The target is a DUF4143 domain-containing protein from Bacteroidota.

Target sequence: MDKKIGAYKSPGKVHSFDFVFEGEIRFGPNYYKLILDGDLINNRIFGFEFKWHPESRYLALQEWLTTDYQKGPITALTLIDLKTRKFAKISKADKGYIRPLKFEKELIVFEKEYLAKGKIVEYEINYEQIENWEKE

Starting minibinder sequence: MTEKDKRIVKRAYDRLQALGLISSAVSERAVQRVYLLYMNNPELFLSDDDQAFDNFLMEELKDEKALSLKDIKNILAVIYASVKWGDDD

Folding the sequences together gives this model.
């Protein structure tokens, strides 16, 4: 219980998730596992960044692809299709942090924050054209 | 402080400002103090005791009225990135 943060409910309250504290980086943020609609998502690690699609169809997350911080973070923009329960990594930041900002019609708007470069760069992707959906 | 140290501090300060990760009241001198704590206390920064780490930072920097714990940790994050991730020559 002390490790669990949430519940974060989707706009229609048809979905919810919790973060479960997994660890921390001394010179960086905490990272978490995800409990989605009561189900623990195995073998995946997330930062404390998310956005719900306004119709509760998708959940956008900052996924961590490594916890080896010596060479810097590798994070992905990961979407979960809540109808199919499939996942897609649709962008990656090497030595950077993905931050989903908003869903705007067919676009997901997000940032990549690069601490070592002192840069924040904004991007958008048409999530209706994603083809690389995978099971958990 | 070496000239390399001074370059690291200046770059970190500029990057912290560019990223909006410190308040406008935080000076480059304050960033230098955090850098020197990092460089002079390697065993503490390798420890896995997060509360001892936070307490140490707050005690050592208590006279820096412009620095919150959040600012200090942001400064350390950028310093660590600058030192370890490779592009700051």

Nothing here has been measured: the structures and the effects on binding are all computed predictions.

We begin with A81M, and predicted affinity falls far below that of the starting design, our reference. Ala81, on the binder's fifth helix, rests against the target's Leu115 and Ala116. With methionine there, the binder can no longer be placed reliably, which suggests too little room for a long side chain. We keep alanine.

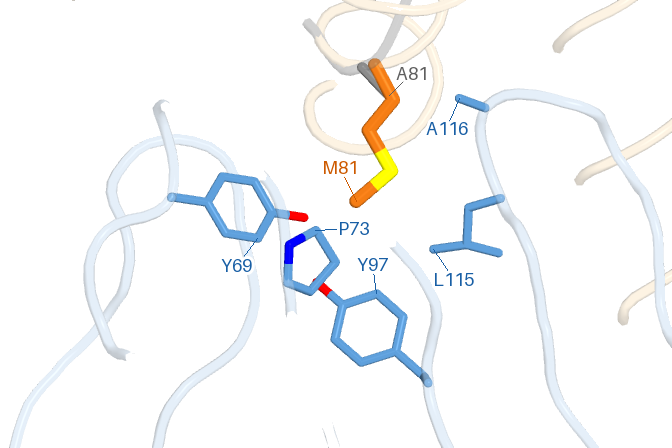
A81M near the target's Leu115 and Ala116, with the old side chain in gray, the new one in orange and target residues in blue. The close-ups each come from a single predicted structure, whose polar contacts are dashed; a bond that most other predictions lack is treated as absent in the text.

L19M, on the first helix, is predicted to impair binding. The binder's Leu19 lies against the target's Leu115, Gly118, Lys119 and Ile120, whereas the methionine variant has no dependable pose. Branched leucine may fit these particular surroundings better than a flexible chain, and the reference stands.

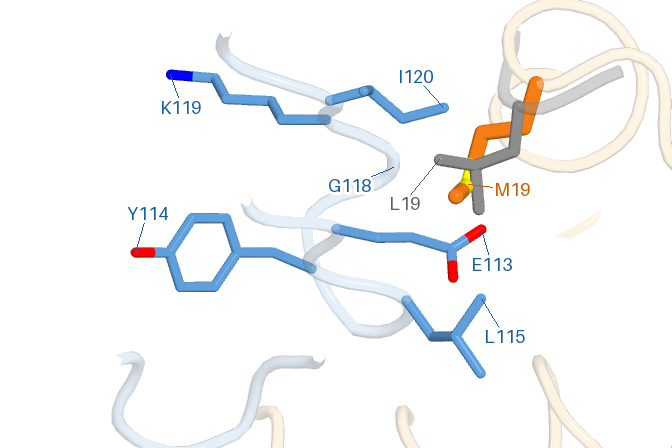
L19M beside the target's Leu115, Gly118, Lys119 and Ile120.

With L21Y, predicted affinity rises. Leu21, in a binder loop, only grazes the target's Glu113 and Leu115. Tyrosine settles against both and forms a hydrogen bond to Glu113. Its ring and hydroxyl seem to suit a spot where a hydrophobic side chain neighbours an acidic one. This variant becomes the reference.

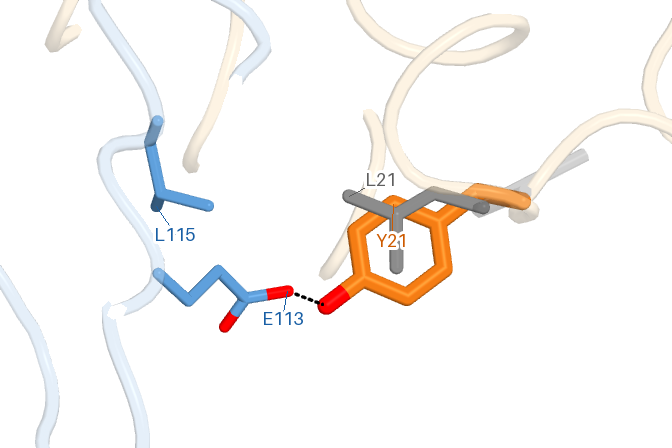
L21Y with the target's Glu113 and Leu115.

K84I leaves predicted affinity essentially unchanged. On the fifth helix, isoleucine makes fuller contact with the target's Gln70 than lysine does, and the binder's Trp85 picks up the target's Leu115. The added contact brings no evident benefit, so we do not take the swap.

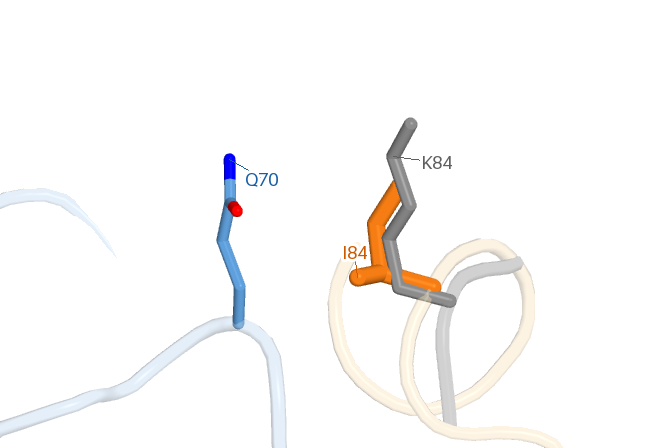
K84I next to the target's Gln70.

For L19Q+A30V+Y80F, predicted affinity is far lower. In the reference, the binder's Leu19 meets the target's Glu113, Leu115, Gly118 and Ile120, and its Tyr80 meets the target's Phe27 and Tyr69. Ala30, on the second helix, has no stable partner. The variant yields no trustworthy complex and is dropped. Placing a polar amide on a largely hydrophobic patch could be costly, as could removing the tyrosine hydroxyl, but we cannot separate the swaps.

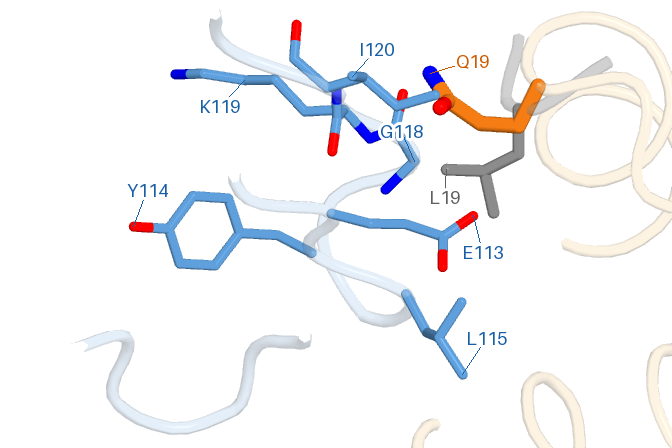
L19Q, with the variant laid onto the earlier design's pose, near the target's Glu113, Leu115 and Ile120.

Next is R15F, which is predicted to improve binding. Arg15, on the binder's first helix, hydrogen-bonds to the backbone of the target's Ala116 and lies along Ala116 to Gly118. Phenylalanine gives up that bond and covers the target's Glu113, Leu115, Gly118 and Lys119, while the binder's Leu19 loses touch with Leu115 and Gly118. An aromatic face across these strands appears to be worth more than the bond. We carry Phe15 forward.

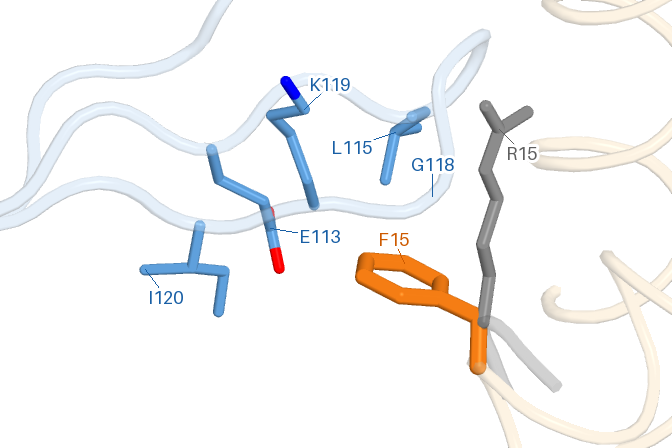
R15F, with the old binder laid onto the new pose, beside the target's Glu113, Leu115, Gly118 and Lys119.

Predicted affinity falls with A77L. Ala77, on the binder's fifth helix, just brushes the target's Phe27 and Leu115, and leucine presses against both. However, the binder's Tyr21, Tyr38 and Tyr80 lose their packing with the target's Glu113, Phe27 and Tyr69, respectively. The extra bulk may wedge the surfaces apart, and alanine stays.

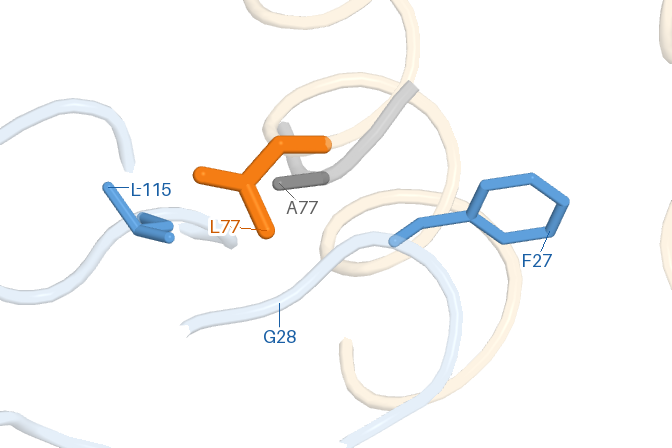
A77L with the target's Phe27, Gly28 and Leu115.

V78M+W85N is predicted to impair binding severely. Both positions are on the fifth helix, where Val78 only skims the target's Leu115. The binder's Trp85 nestles among the target's Tyr69, Lys71, Gly72, Pro73, Lys95 and Ala116, and hydrogen-bonds to the Tyr69 backbone. No reliable pose emerges for the variant, and we leave it behind. Losing the large indole ring is the likelier cause, though neither swap is tested alone.

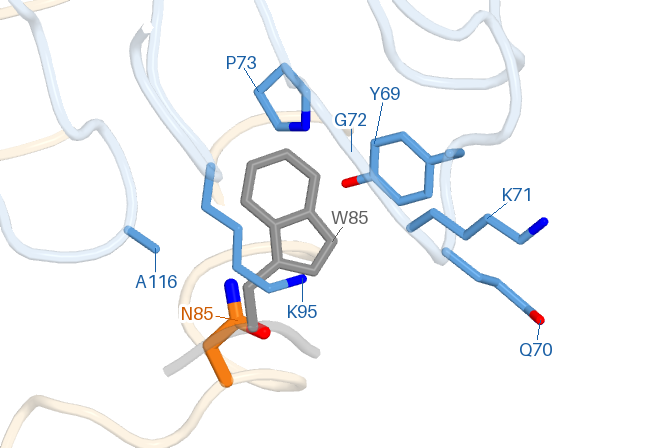
W85N among the target's Tyr69, Lys71, Gly72, Pro73 and Lys95.

With R11M+F53R, predicted affinity is higher, and both swaps enter the reference. On the binder's first helix, Met11 trades arginine's hydrogen bond to the target's Ala116 backbone for packing against Lys117 and Gly118. On its fourth helix, Phe53 lies against the target's Arg26, whereas Arg53 reaches the target's Phe27 and brings a like charge close to Arg26. That target arginine gains a backbone hydrogen bond with the binder's Leu46 and switches its salt bridge from the binder's Asp50 to Asp48. The binder also loses Tyr38's contact with Phe27 and Trp85's bond to the target's Tyr69. With so much shifting, neither swap can take sole credit.

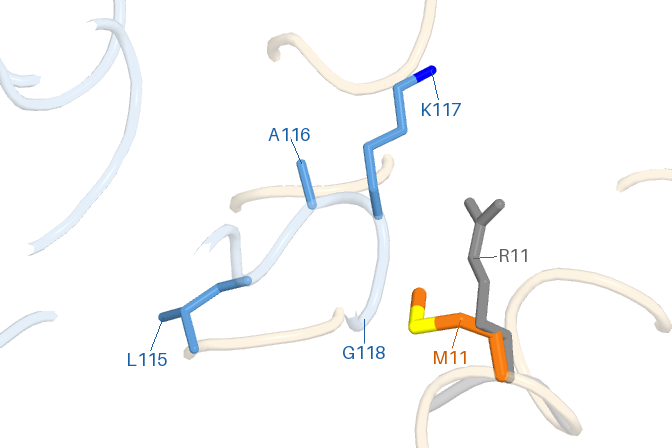
R11M near the target's Ala116, Lys117 and Gly118.

L19M+L46A+K84N raises predicted affinity and becomes the reference. Locally, little changes: the binder's Met19 keeps leucine's contact with the target's Ile120, its Ala46 keeps the third helix's backbone bond to the target's Arg26, and its Asn84 adds faint contact with the target's Gln70. Elsewhere, the binder's Trp85 regains hydrogen bonds to the target's Tyr69 and Lys95, which may explain the rise. Recall that L19M alone lowers predicted affinity in the starting design. Perhaps it is tolerated now that Phe15 covers part of leucine's old patch, or perhaps its companions offset a cost.

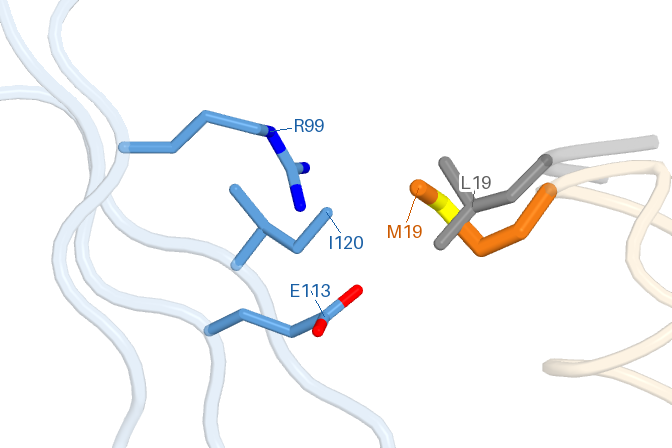
L19M with the target's Arg99, Glu113 and Ile120.

For S47K+S68T+A77R, predicted affinity holds about level. The binder's Arg77 reaches beyond alanine to hydrogen-bond with the backbone of the target's Phe27 and Gly28. Meanwhile, the target's Arg26 loses its backbone bond with binder loop position 47 and its salt bridge with Asp48, but gains a bond to the binder's Phe45 backbone. Loop position 68 has no lasting contact either way. Gains and losses may cancel, and we keep the reference.

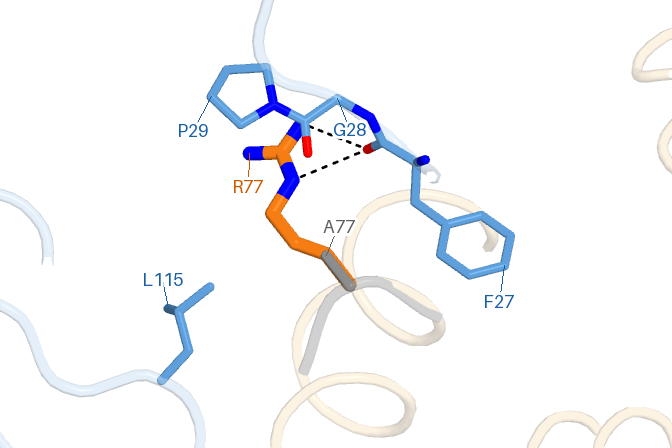
A77R beside the target's Phe27, Gly28, Pro29 and Leu115.

Predicted affinity falls steeply with L76K+Y80A. On the reference's fifth helix, Leu76 and Tyr80 both lean on the target's Phe27, and Tyr80 also meets the target's Tyr69. The variant cannot be positioned with confidence and is set aside. Adding a charge and removing a ring plausibly strips Phe27 of its hydrophobic cover.

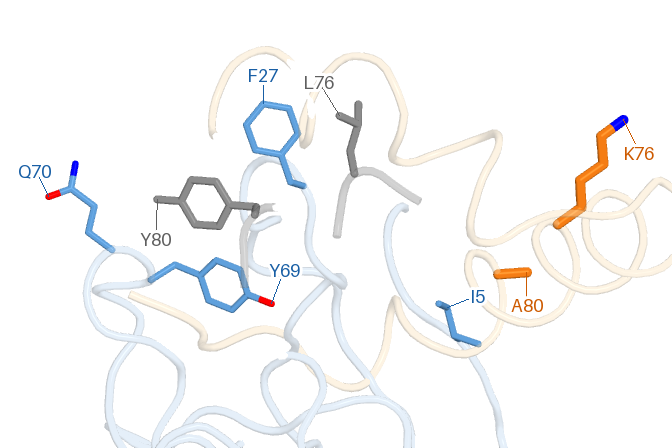
L76K+Y80A, with the variant laid onto the earlier design's pose, near the target's Phe27 and Tyr69.

D54E makes no appreciable difference to predicted affinity. Neither acid at this position on the binder's fourth helix steadily engages the target, and the charge is conserved. Asp54 stays.

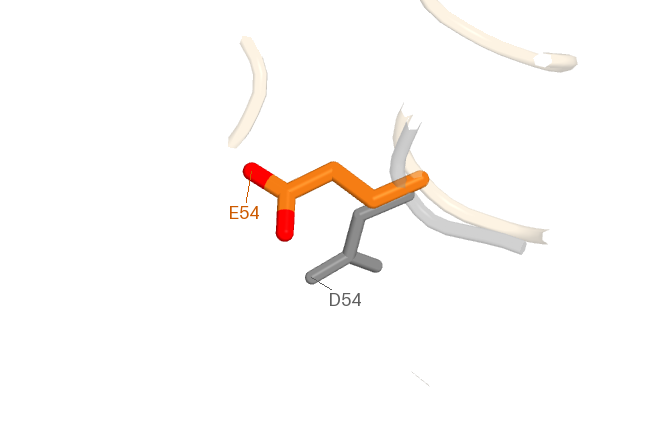
D54E, with no target residue close enough to be drawn.

F15P+G86Y gives a much lower predicted affinity. The binder's Phe15 spans the target's Glu113, Leu115 and Gly118 to Ile120, while proline retains only Gly118 and may also distort the first helix. In the loop after the fifth helix, Tyr86 meets the target's Lys95, Ala116 and Lys117, where glycine scarcely reaches Lys95. The binder's Met11 and Ala81 also lose contacts. The new packing apparently cannot make up for these losses, and neither swap is kept.

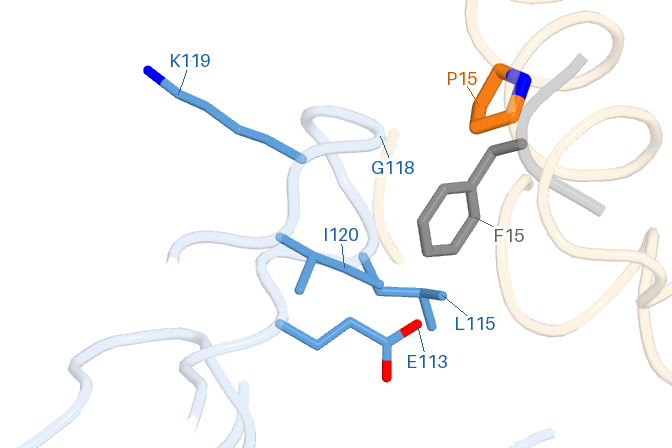
F15P with the target's Glu113, Leu115, Gly118, Lys119 and Ile120.

With S47W+A77R+S82W, predicted affinity falls sharply. The binder's Trp47 preserves serine's backbone bond to the target's Arg26, but Arg77 this time makes only glancing contacts. On the fifth helix, Ser82 hardly reaches the target's Ala116, whereas tryptophan lies against Ala116 and Lys117 and bonds to the Leu115 backbone. The binder's Met11 loses the target's Lys117 and Gly118, and its Phe15 loses Ile120. Trp82 may be crowding out the first helix, though its effect is not isolated. The reference stands.

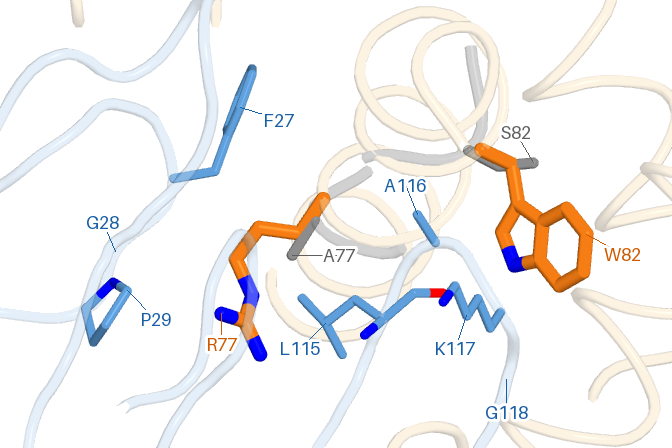
A77R+S82W near the target's Phe27, Gly28, Leu115, Ala116 and Lys117.

Y21S+A46L is predicted to impair binding, so we do not adopt it. Serine in the binder's loop loses tyrosine's hydrogen bond and packing with the target's Glu113, while binder position 46 bonds to the target's Arg26 through its backbone either way. The binder's Trp85 exchanges packing with the target's Tyr69 for Tyr97, and its Asp88 gains a salt bridge to the target's Lys117. Given the L21Y result, the missing tyrosine probably contributes.

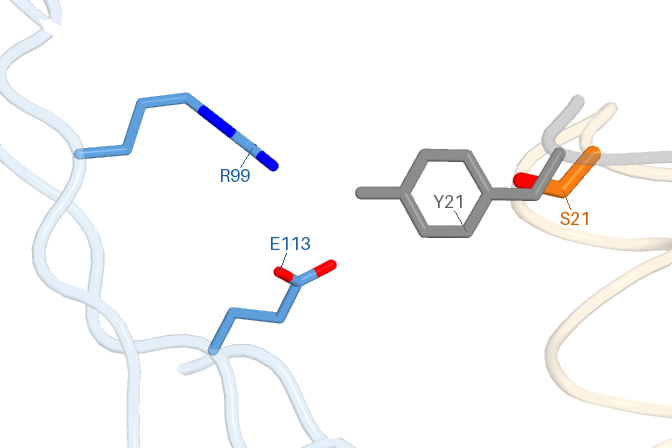
Y21S beside the target's Arg99 and Glu113.

The best design of the series carries R11M+R15F+L19M+L21Y+L46A+F53R+K84N. Its predicted affinity is far higher than the starting design's, and its interface is modelled with confidence.

Final sequence: MTEKDKRIVKMAYDFLQAMGYISSAVSERAVQRVYLLYMNNPELFASDDDQARDNFLMEELKDEKALSLKDIKNILAVIYASVNWGDDD

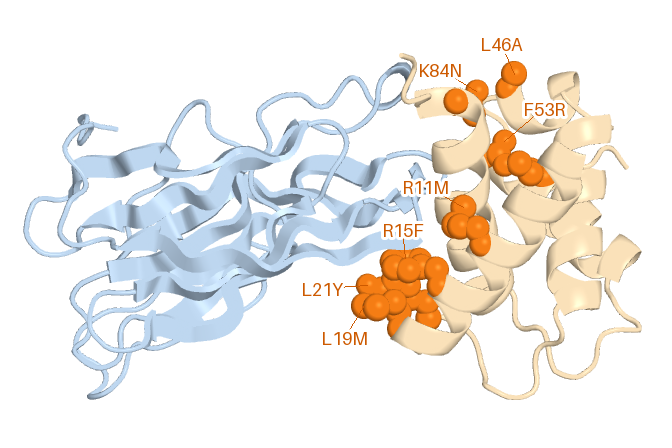
The whole final complex, with the target in pale blue, the binder in pale orange and side chains that differ from the start as orange spheres.

So what does this target want? Along its stretch from Glu113 to Ile120, the predictions favor an aromatic ring at binder position 15 and a tyrosine at 21 that can bond to Glu113. Nonpolar side chains at 11 and 19 accompany them, although the support for methionine at either comes only from combined swaps.

On the binder's fifth helix, the predictions favor keeping Leu76 and Tyr80 against the target's Phe27, tryptophan at 85 between the target's Tyr69 and Lys95, and a small residue at 81. The target's Arg26 is held by the binder's backbone at 46 and 47 and by an acid at 48.

They argue against hydrophobic bulk at 77 or 81 and, less directly, against proline at 15 or stripping the rings from 80 and 85. New contacts are not enough to raise predicted affinity, especially when they displace those that already carry the interface.